Client: What surface does this minibinder cover on its target, a Pedobacter peptidase S24/S26A/S26B/S26C domain-containing protein?

The target sequence is MEHKIQLYTIQNNTNKLIPYFDKGIQAGFPSPASDYMELAIDLNETLIKNPSSTFIGRITGDSMIDIGIFDGSLAIVDKSLRVENNSLVVAWIDGGFTLKQIRKENGNTYLMAFNRNFKPVLIDEANQGSIWGKVTYIINKAL

The starting binder is FFYPLSGLSRKQRTLLLLALILVLISGDPDFAERYFEDIKGASREEAEEEYERKLREAKTESQREFARLFYRAFRRIMFDQ

The predicted pose of the binder on its target:
């Protein structure tokens, strides 16, 4: 039984992750570490467009569990990109980084979680800096 | 926790991605992050010393396995090019 790493992006800006690479790691028969090294090289070349504004980190918490983002998922975040309606972003709220979705309605901008137990946060001039950067990719451990 | 890529060379970015991918699989993020920080700018000799130290400090076989795989890849990424 082999573990696979799957890369996801939010393509239709809904509450679902869509696989970005269908070609996972080619199974390295004698050395799984060599396969992961090749994956890291490929991801560095294809996903990191603006290193000076890009961060990679682990997601904590469960505010986005409905779209398959779990505690421990990796996110690639670019602070140089403009956020739009339905963009997935990292926000700095209450002393921590968390994932939110941008919702623009009636001239207002909200930070939304896909988990219905969390309330939207209205963005105004006082808290606009809470939007830290745009998520471009999510990396999960696949089943 | 988010790690900035600014200031990292291409090879160092590859090492970070490798460490994070291996954490997804092995599940020991604190050990992995400390090891990456300790080795990312090391010369060949410093990296060997750090590897030996990490093997001695490791408390689980999972940590030792991570150290072996990561150091093997570190040498190929940083010095075989």
């Amino acid at each position: 039984m082999e573990h696979k790493i799957q890369l996801y992006t939010i393509q239709n800006n809904t509450n679902k992750l869509i696989p970005y690479f269908d070609k996972g790691i080619q199974a390295g028969f004698p050395s799984p570490a060599s396969d992961y090294m090749e994956l890291a090289i490929d991801l560095n070349e294809t996903l990191i467009k603006n290193p000076s504004s890009t961060f990679i980190g682990r997601i904590t918490g469960d505010s986005m569990i409905d779209i398959g983002i779990f505690d421990g998922s990796l996110a690639i975040v670019d602070k140089s990109l403009r956020v739009e309606n339905n963009s997935l972003v990292v926000a700095w709220i209450d002393g921590g980084f968390t994932l939110k979705q941008i919702r623009k309605e009636n001239g207002n901008t909200y930070l939304m979680a896909f988990n219905r137990n969390f309330k939207p946060v209205l963005i105004d001039e006082a808290n606009q800096g809470s939007i830290w950067g745009k998520v471009t990719y999510i990396i999960n451990k696949a089943l | 926790f988010f790690y900035p890529l600014s200031g990292l060379s291409r090879k160092q970015r590859t090492l970070l991605l490798l460490a994070l991918i291996l954490v997804l699989i092995s599940g020991d993020p604190d050990f992995a992050e400390r090891y990456f920080e300790d080795i990312k700018g090391a010369s060949r000799e410093e990296a060997e010393e750090e590897y030996e130290r990490k093997l001695r400090e490791a408390k689980t076989e999972s940590q030792r396995e991570f150290a072996r795989l990561f150091y093997r890849a570190f040498r190929r990424i940083m010095f075989d090019q």

Consultant: It covers a largely hydrophobic surface of strands and neighboring helical segments. The binder's short N-terminal strand pairs with a target strand, its first helix lies across the site, and its fourth helix touches the helical edge. All structures and binding outcomes here are computed predictions, not measurements.

Client: What does Tyr3Gln + Arg76Tyr do?

Consultant: It is predicted to bind worse. Binder position 3 keeps its backbone hydrogen bond to target Ile56. In the fourth helix, Tyr76 still touches target Met37 but loses arginine's hydrogen bond to Ser34. These contacts don't establish a cause.

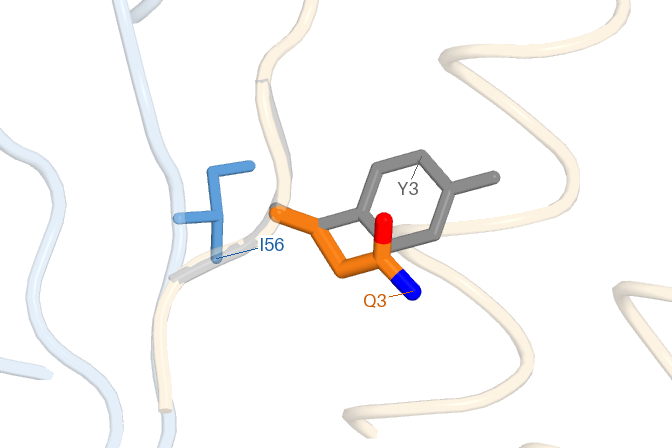
Tyr3Gln beside target Ile56, with the old side chain gray, the new one orange and target residues blue. These views use one predicted model apiece and draw its polar contacts as dashes; the text counts only contacts that most of the models share.

Client: And Phe2Leu + Leu69Ile?

Consultant: Predicted binding is unchanged. The binder's Phe2 fills a hydrophobic pocket; the smaller leucine keeps target Phe55, Phe97 and Trp132 but no longer reaches Ile56, Gly57, Val77 or Val90. Binder position 69 still meets target Ala33.

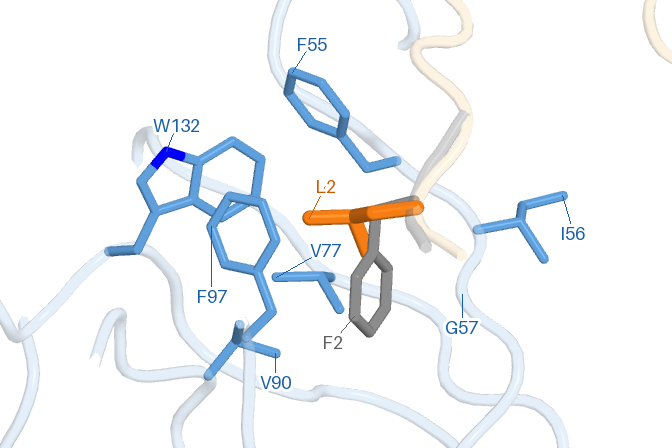
Phe2Leu among target Phe55, Val77, Val90, Phe97 and Trp132.

Client: What about Phe2Trp + Arg10Gln?

Consultant: The pair is predicted to be harmless. Tryptophan keeps the pocket contacts and adds target Ala75, while Gln10 in the first helix gives up a salt bridge to target Glu45. Both effects could be small, or they could cancel.

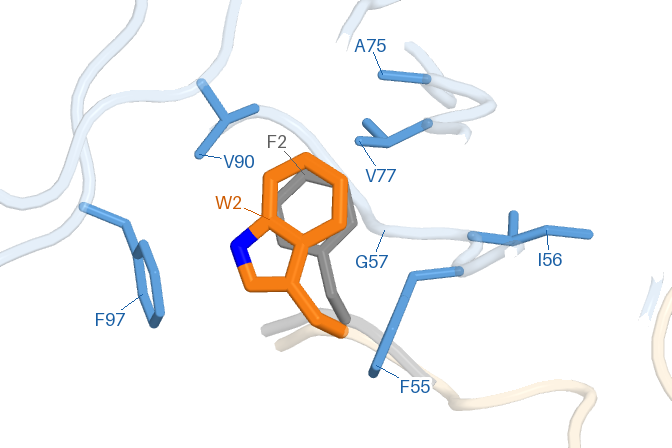
Phe2Trp among target Phe55, Ala75, Val77 and Phe97.

Client: Leu5Ile + Leu20Met?

Consultant: This variant is expected to bind about as well. Just after the binder's strand, isoleucine keeps leucine's contacts with target Ile48, Pro51, Thr54 and Ile56. Met20 in the first helix still covers target Ile56 and Leu74. Both sites apparently accept similar hydrophobic residues.

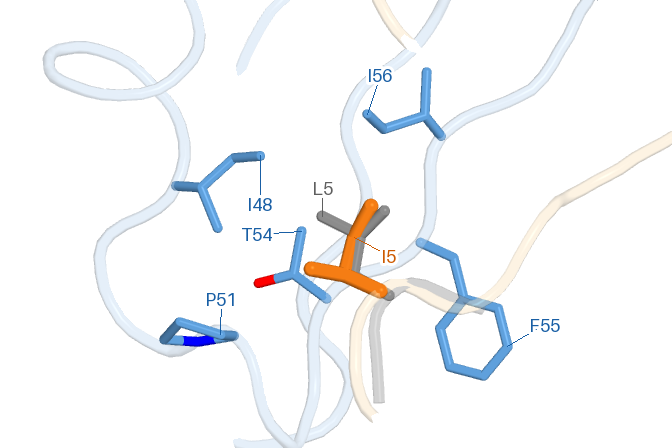
Leu5Ile beside target Ile48, Pro51, Thr54 and Ile56.

Client: How does Tyr3Val + Arg76Lys fare?

Consultant: Predicted binding holds steady, so the starting design remains the running best. Valine preserves the backbone pairing with target Ile56, and lysine rests against target Met37. The bond to target Ser34 disappears again, suggesting it is dispensable.

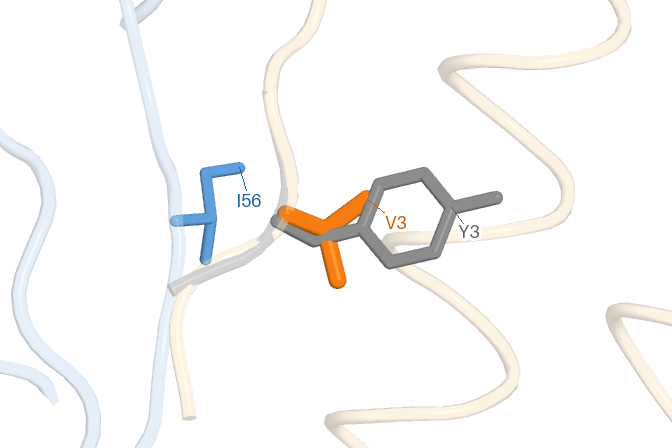
Tyr3Val beside target Ile56.

Client: And Thr14Ser + Leu20Phe?

Consultant: It is predicted to bind better and becomes the running best. In the first helix, Ser14 keeps the hydrogen bond to target Asn44 but leaves Ala40. The binder's Phe20 adds target Gly57 to Ile56 and Leu74. Its broad ring may cover that strand more fully, though neither mutation is tested alone.

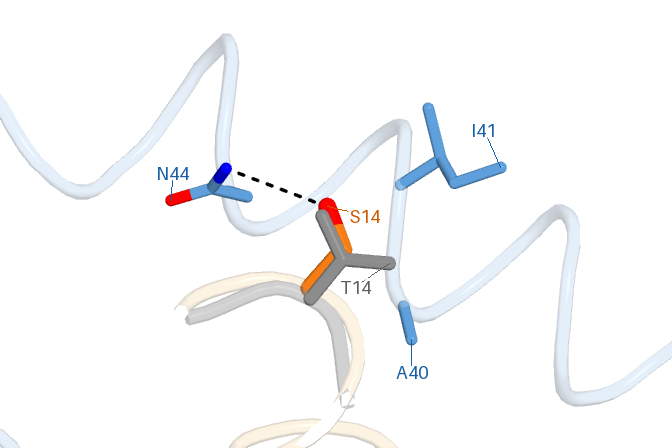
Thr14Ser beside target Ala40, Ile41 and Asn44.

Client: What about Leu17Ile + Val23Ser?

Consultant: Predicted binding is greatly improved, and both first-helix mutations carry forward. Ile17 holds target Ala40, Leu43 and Asn44 and reaches Ile56 too. Ser23 hydrogen-bonds to target Arg58, which valine only grazed. Better packing, the new polar partner or both could be responsible.

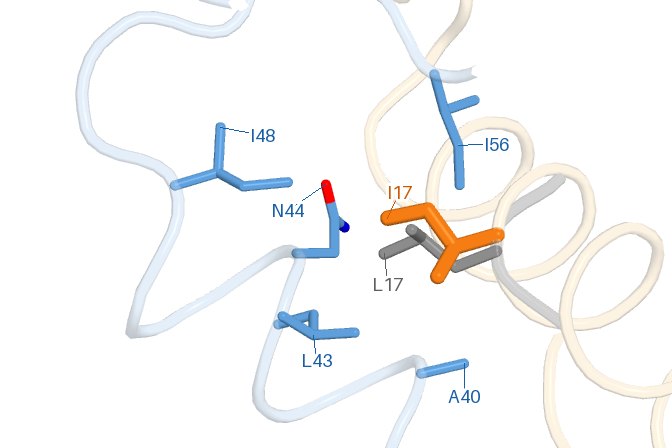
Leu17Ile among target Ala40, Leu43, Asn44 and Ile56.

Client: Leu22Ala + Ile77Val?

Consultant: This is expected to be a weaker binder than the running best. Ala22 in the first helix touches target Phe29 instead of Tyr36, and neighboring binder Ile21 loses target Tyr36 and Ala40. Val77 in the fourth helix still meets target Met37. Thinner packing over the target's helical region is a plausible cause.

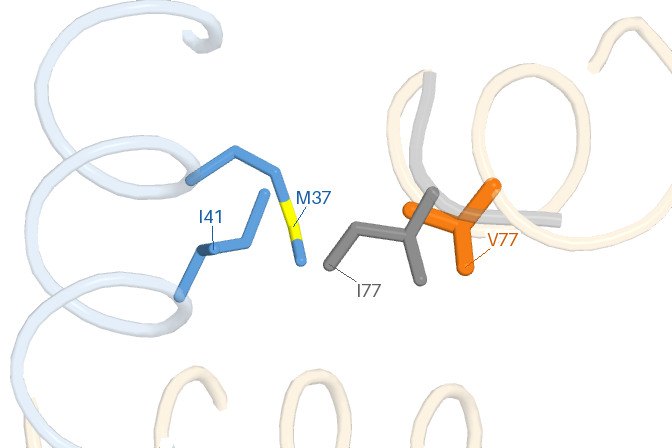
Ile77Val beside target Met37 and Ile41.

Client: What happens with Arg13Leu + Ile17Lys?

Consultant: It is predicted to bind far worse, and no reliable bound arrangement emerges. Leucine cannot make arginine's side-chain hydrogen bond to target Asn44, and lysine would bring a charge against target Leu43 and Ile56, though this is inference from the earlier structure.

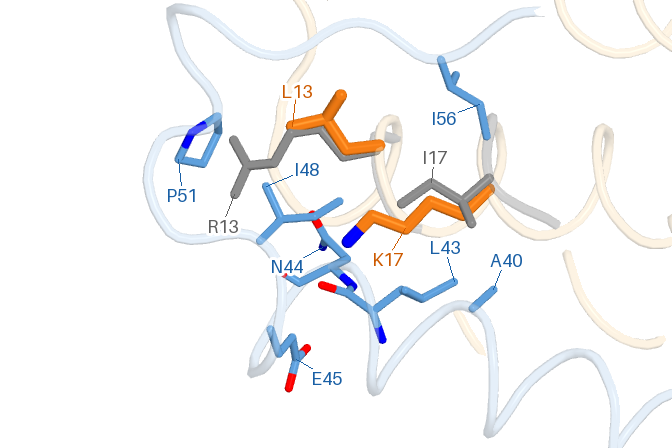
Arg13Leu + Ile17Lys laid onto the earlier pose, near target Leu43, Asn44, Pro51 and Ile56.

Client: And Tyr3Val + Leu5Ser?

Consultant: Predicted binding is sharply reduced. Serine hydrogen-bonds to the backbone of target Thr54 but sheds leucine's packing against Ile48, Pro51, Phe55 and Ile56. Since Tyr3Val is tolerated in an earlier variant, losing the hydrophobic side chain at binder position 5 is the likelier cause.

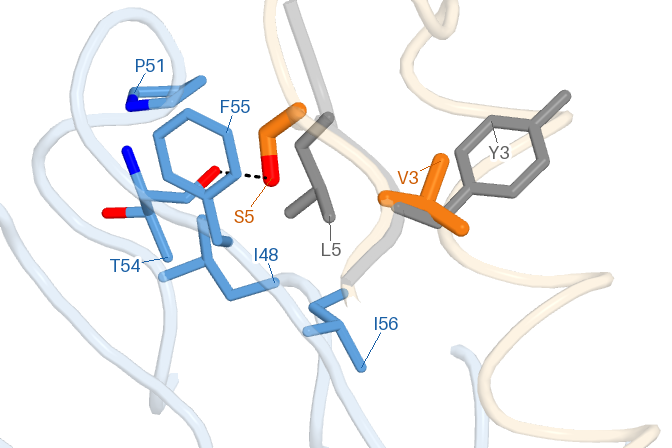
Tyr3Val + Leu5Ser beside target Ile48, Pro51, Thr54, Phe55 and Ile56.

Client: How about Phe1Leu + Leu16Val?

Consultant: These mutations are predicted to be harmless, but they are not kept. Either residue at the binder's N-terminus only brushes the target near Phe97. Val16 in the first helix loses leucine's contact with target Ile56, which seems to matter little.

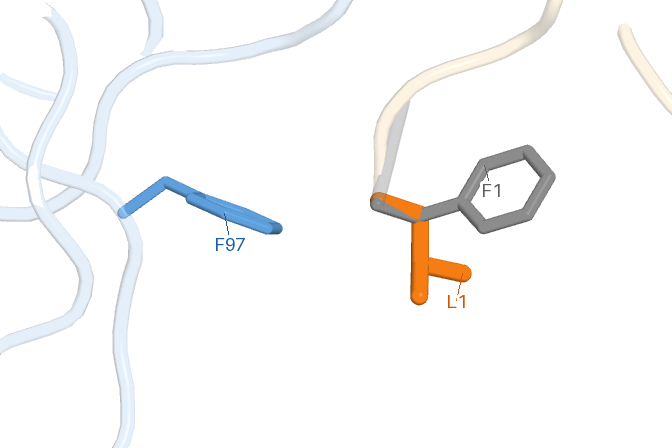
Phe1Leu near target Phe97.

Client: Phe2Glu + Leu69Thr?

Consultant: A much weaker binder is expected. Glutamate retains only Phe97 and Trp132 of the target pocket, while threonine still touches target Ala33. A carboxylate suits this nonpolar pocket poorly, which probably explains much of the loss, although Leu69Thr may contribute.

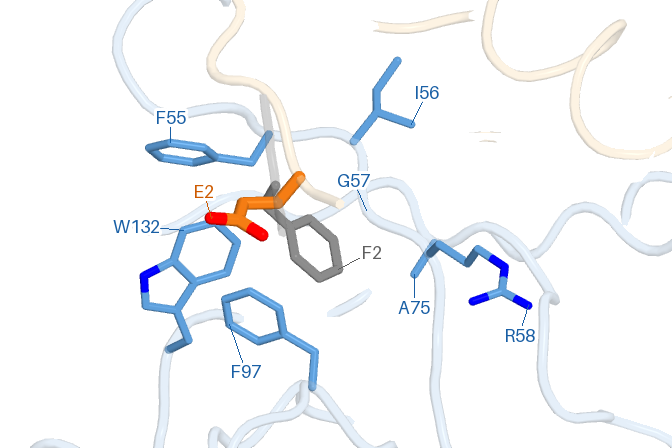
Phe2Glu among target Phe55, Ala75, Phe97 and Trp132.

Client: What does Leu18Arg + Ser23Asp do?

Consultant: The pair is predicted to be very harmful, and the binder cannot be placed with confidence. In the running best, its Leu18 lies against target Tyr36 and Ala40, where a charged arginine may fit badly. Aspartate could in principle pair with target Arg58, but no dependable contacts settle the question.

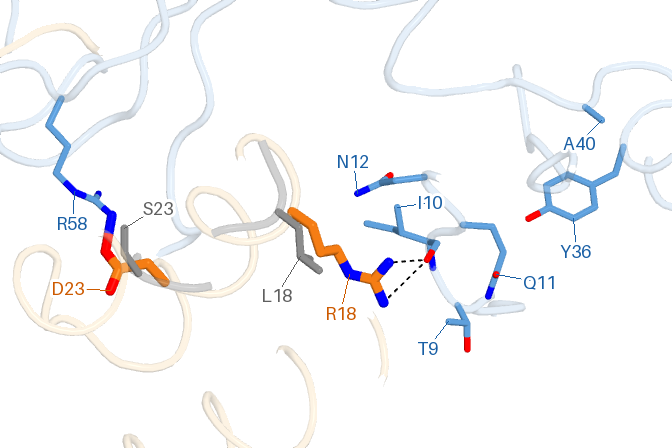
Leu18Arg + Ser23Asp with target residues including Tyr36, Ala40 and Arg58.

Client: And Pro4Ala + Ile77Val?

Consultant: This variant is predicted to bind far worse. Alanine still touches target Phe55 and valine still touches target Met37, so their contacts don't explain the drop. Proline may hold the binder's strand in shape, but Ile77Val appears in two variants with reduced predicted binding and could share the blame.

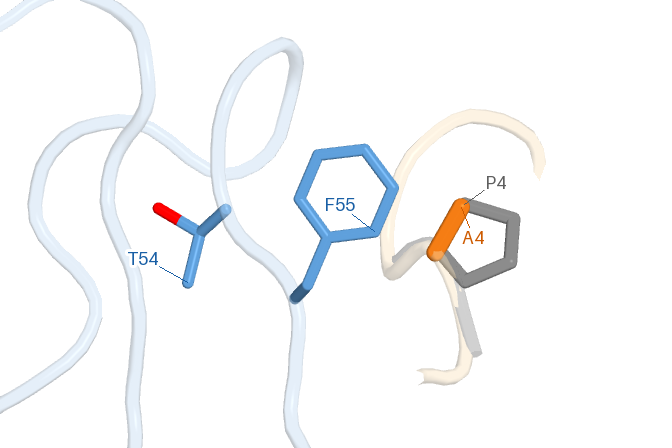
Pro4Ala beside target Thr54 and Phe55.

Client: What about Phe2Asp + Ile17Thr?

Consultant: Predicted binding is greatly reduced, with no trustworthy structure for the complex. Aspartate would put a charge in the target's aromatic pocket, and threonine would offer less hydrophobic surface to target Leu43 and Ile56. Either could undermine the interface.

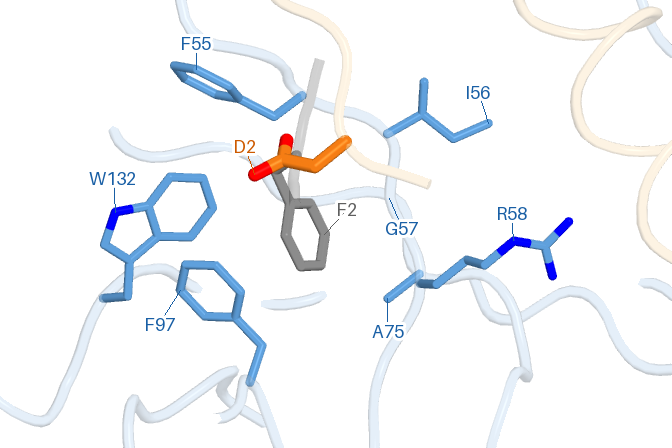
Phe2Asp laid onto the earlier pose, among target Phe55, Phe97 and Trp132.

Client: Tyr3Asp + Leu24Val?

Consultant: It is expected to be a far weaker binder. The binder shifts, and its position 3 pairs with the backbone of target Arg58 instead of Ile56. In the first helix, Val24 meets target Tyr36, giving up leucine's contacts with target Ile5, Leu74, Ile139 and Asn140. Aspartate's low strand propensity or valine's shorter reach might cause the slip.

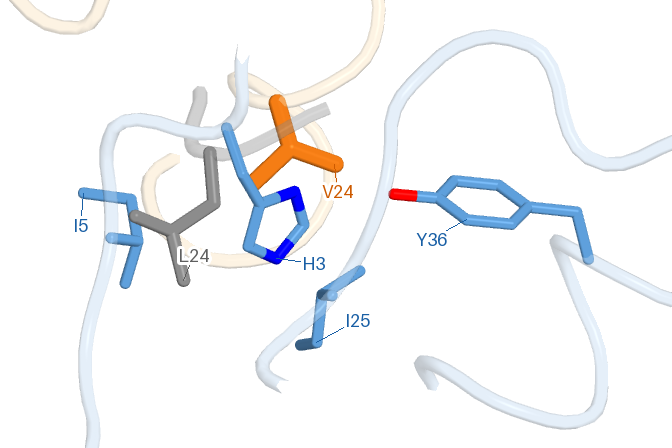
Leu24Val near target His3, Ile5, Ile25 and Tyr36, with the old binder laid onto the new pose.

Client: And Tyr3Gly + Leu5Thr?

Consultant: Together they are predicted to be very harmful. Glycine loses the backbone bond to target Ile56, perhaps through added flexibility. Threonine hydrogen-bonds to the target backbone at Pro51 and Thr54 but keeps only Ile56 as a packing partner. Binder Phe2 also loses part of its pocket, suggesting a loosened strand.

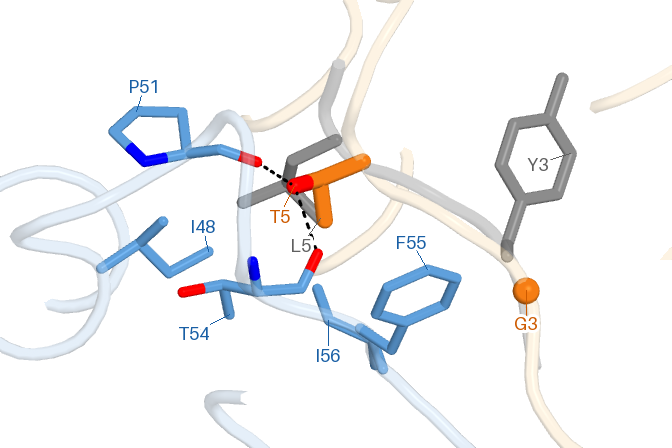
Tyr3Gly + Leu5Thr beside target Ile48, Pro51, Thr54, Phe55 and Ile56.

Client: Which design comes out best?

Consultant: The one carrying Thr14Ser + Leu17Ile + Leu20Phe + Val23Ser, which is predicted to bind far better than the start and has a confidently modelled interface.

Its sequence is FFYPLSGLSRKQRSLLILAFILSLISGDPDFAERYFEDIKGASREEAEEEYERKLREAKTESQREFARLFYRAFRRIMFDQ

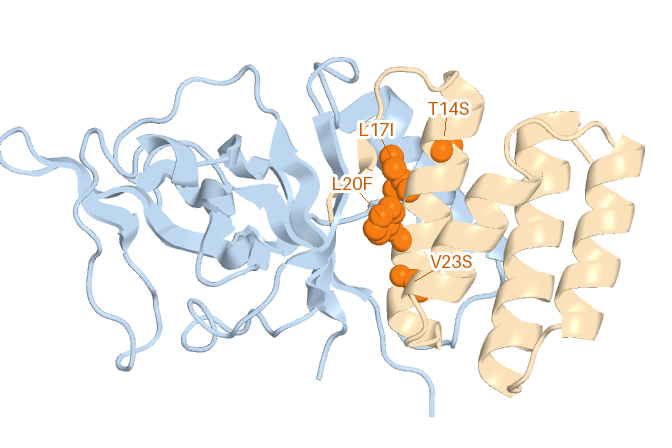
The whole final complex, with the target pale blue, the binder pale orange and side chains that differ from the start as orange spheres.

Client: So what does this target want from a binder?

Consultant: The predictions favor a short strand paired with target Ile56 and flanked by hydrophobic anchors: phenylalanine, tryptophan or leucine at binder position 2, and leucine or isoleucine at 5. Between them, tyrosine or valine suits position 3, and proline is the safer choice at 4.

Along the binder's first helix, they favor a nonpolar face of Ile17, Leu18, Phe20, Ile21, Leu22 and Leu24, spanning target Tyr36, Ala40, Ile56 and Leu74. Beside it, binder Arg13 and Ser14 hydrogen-bond to target Asn44, and binder Ser23 to target Arg58, while the fourth helix's Ile77 covers target Met37.

Because the mutations come in pairs, individual roles remain inferences. Still, the predictions argue against charges at binder positions 2, 17 and 18, small polar residues at 5, glycine or aspartate at 3, and shorter side chains at 22, 24 and 77.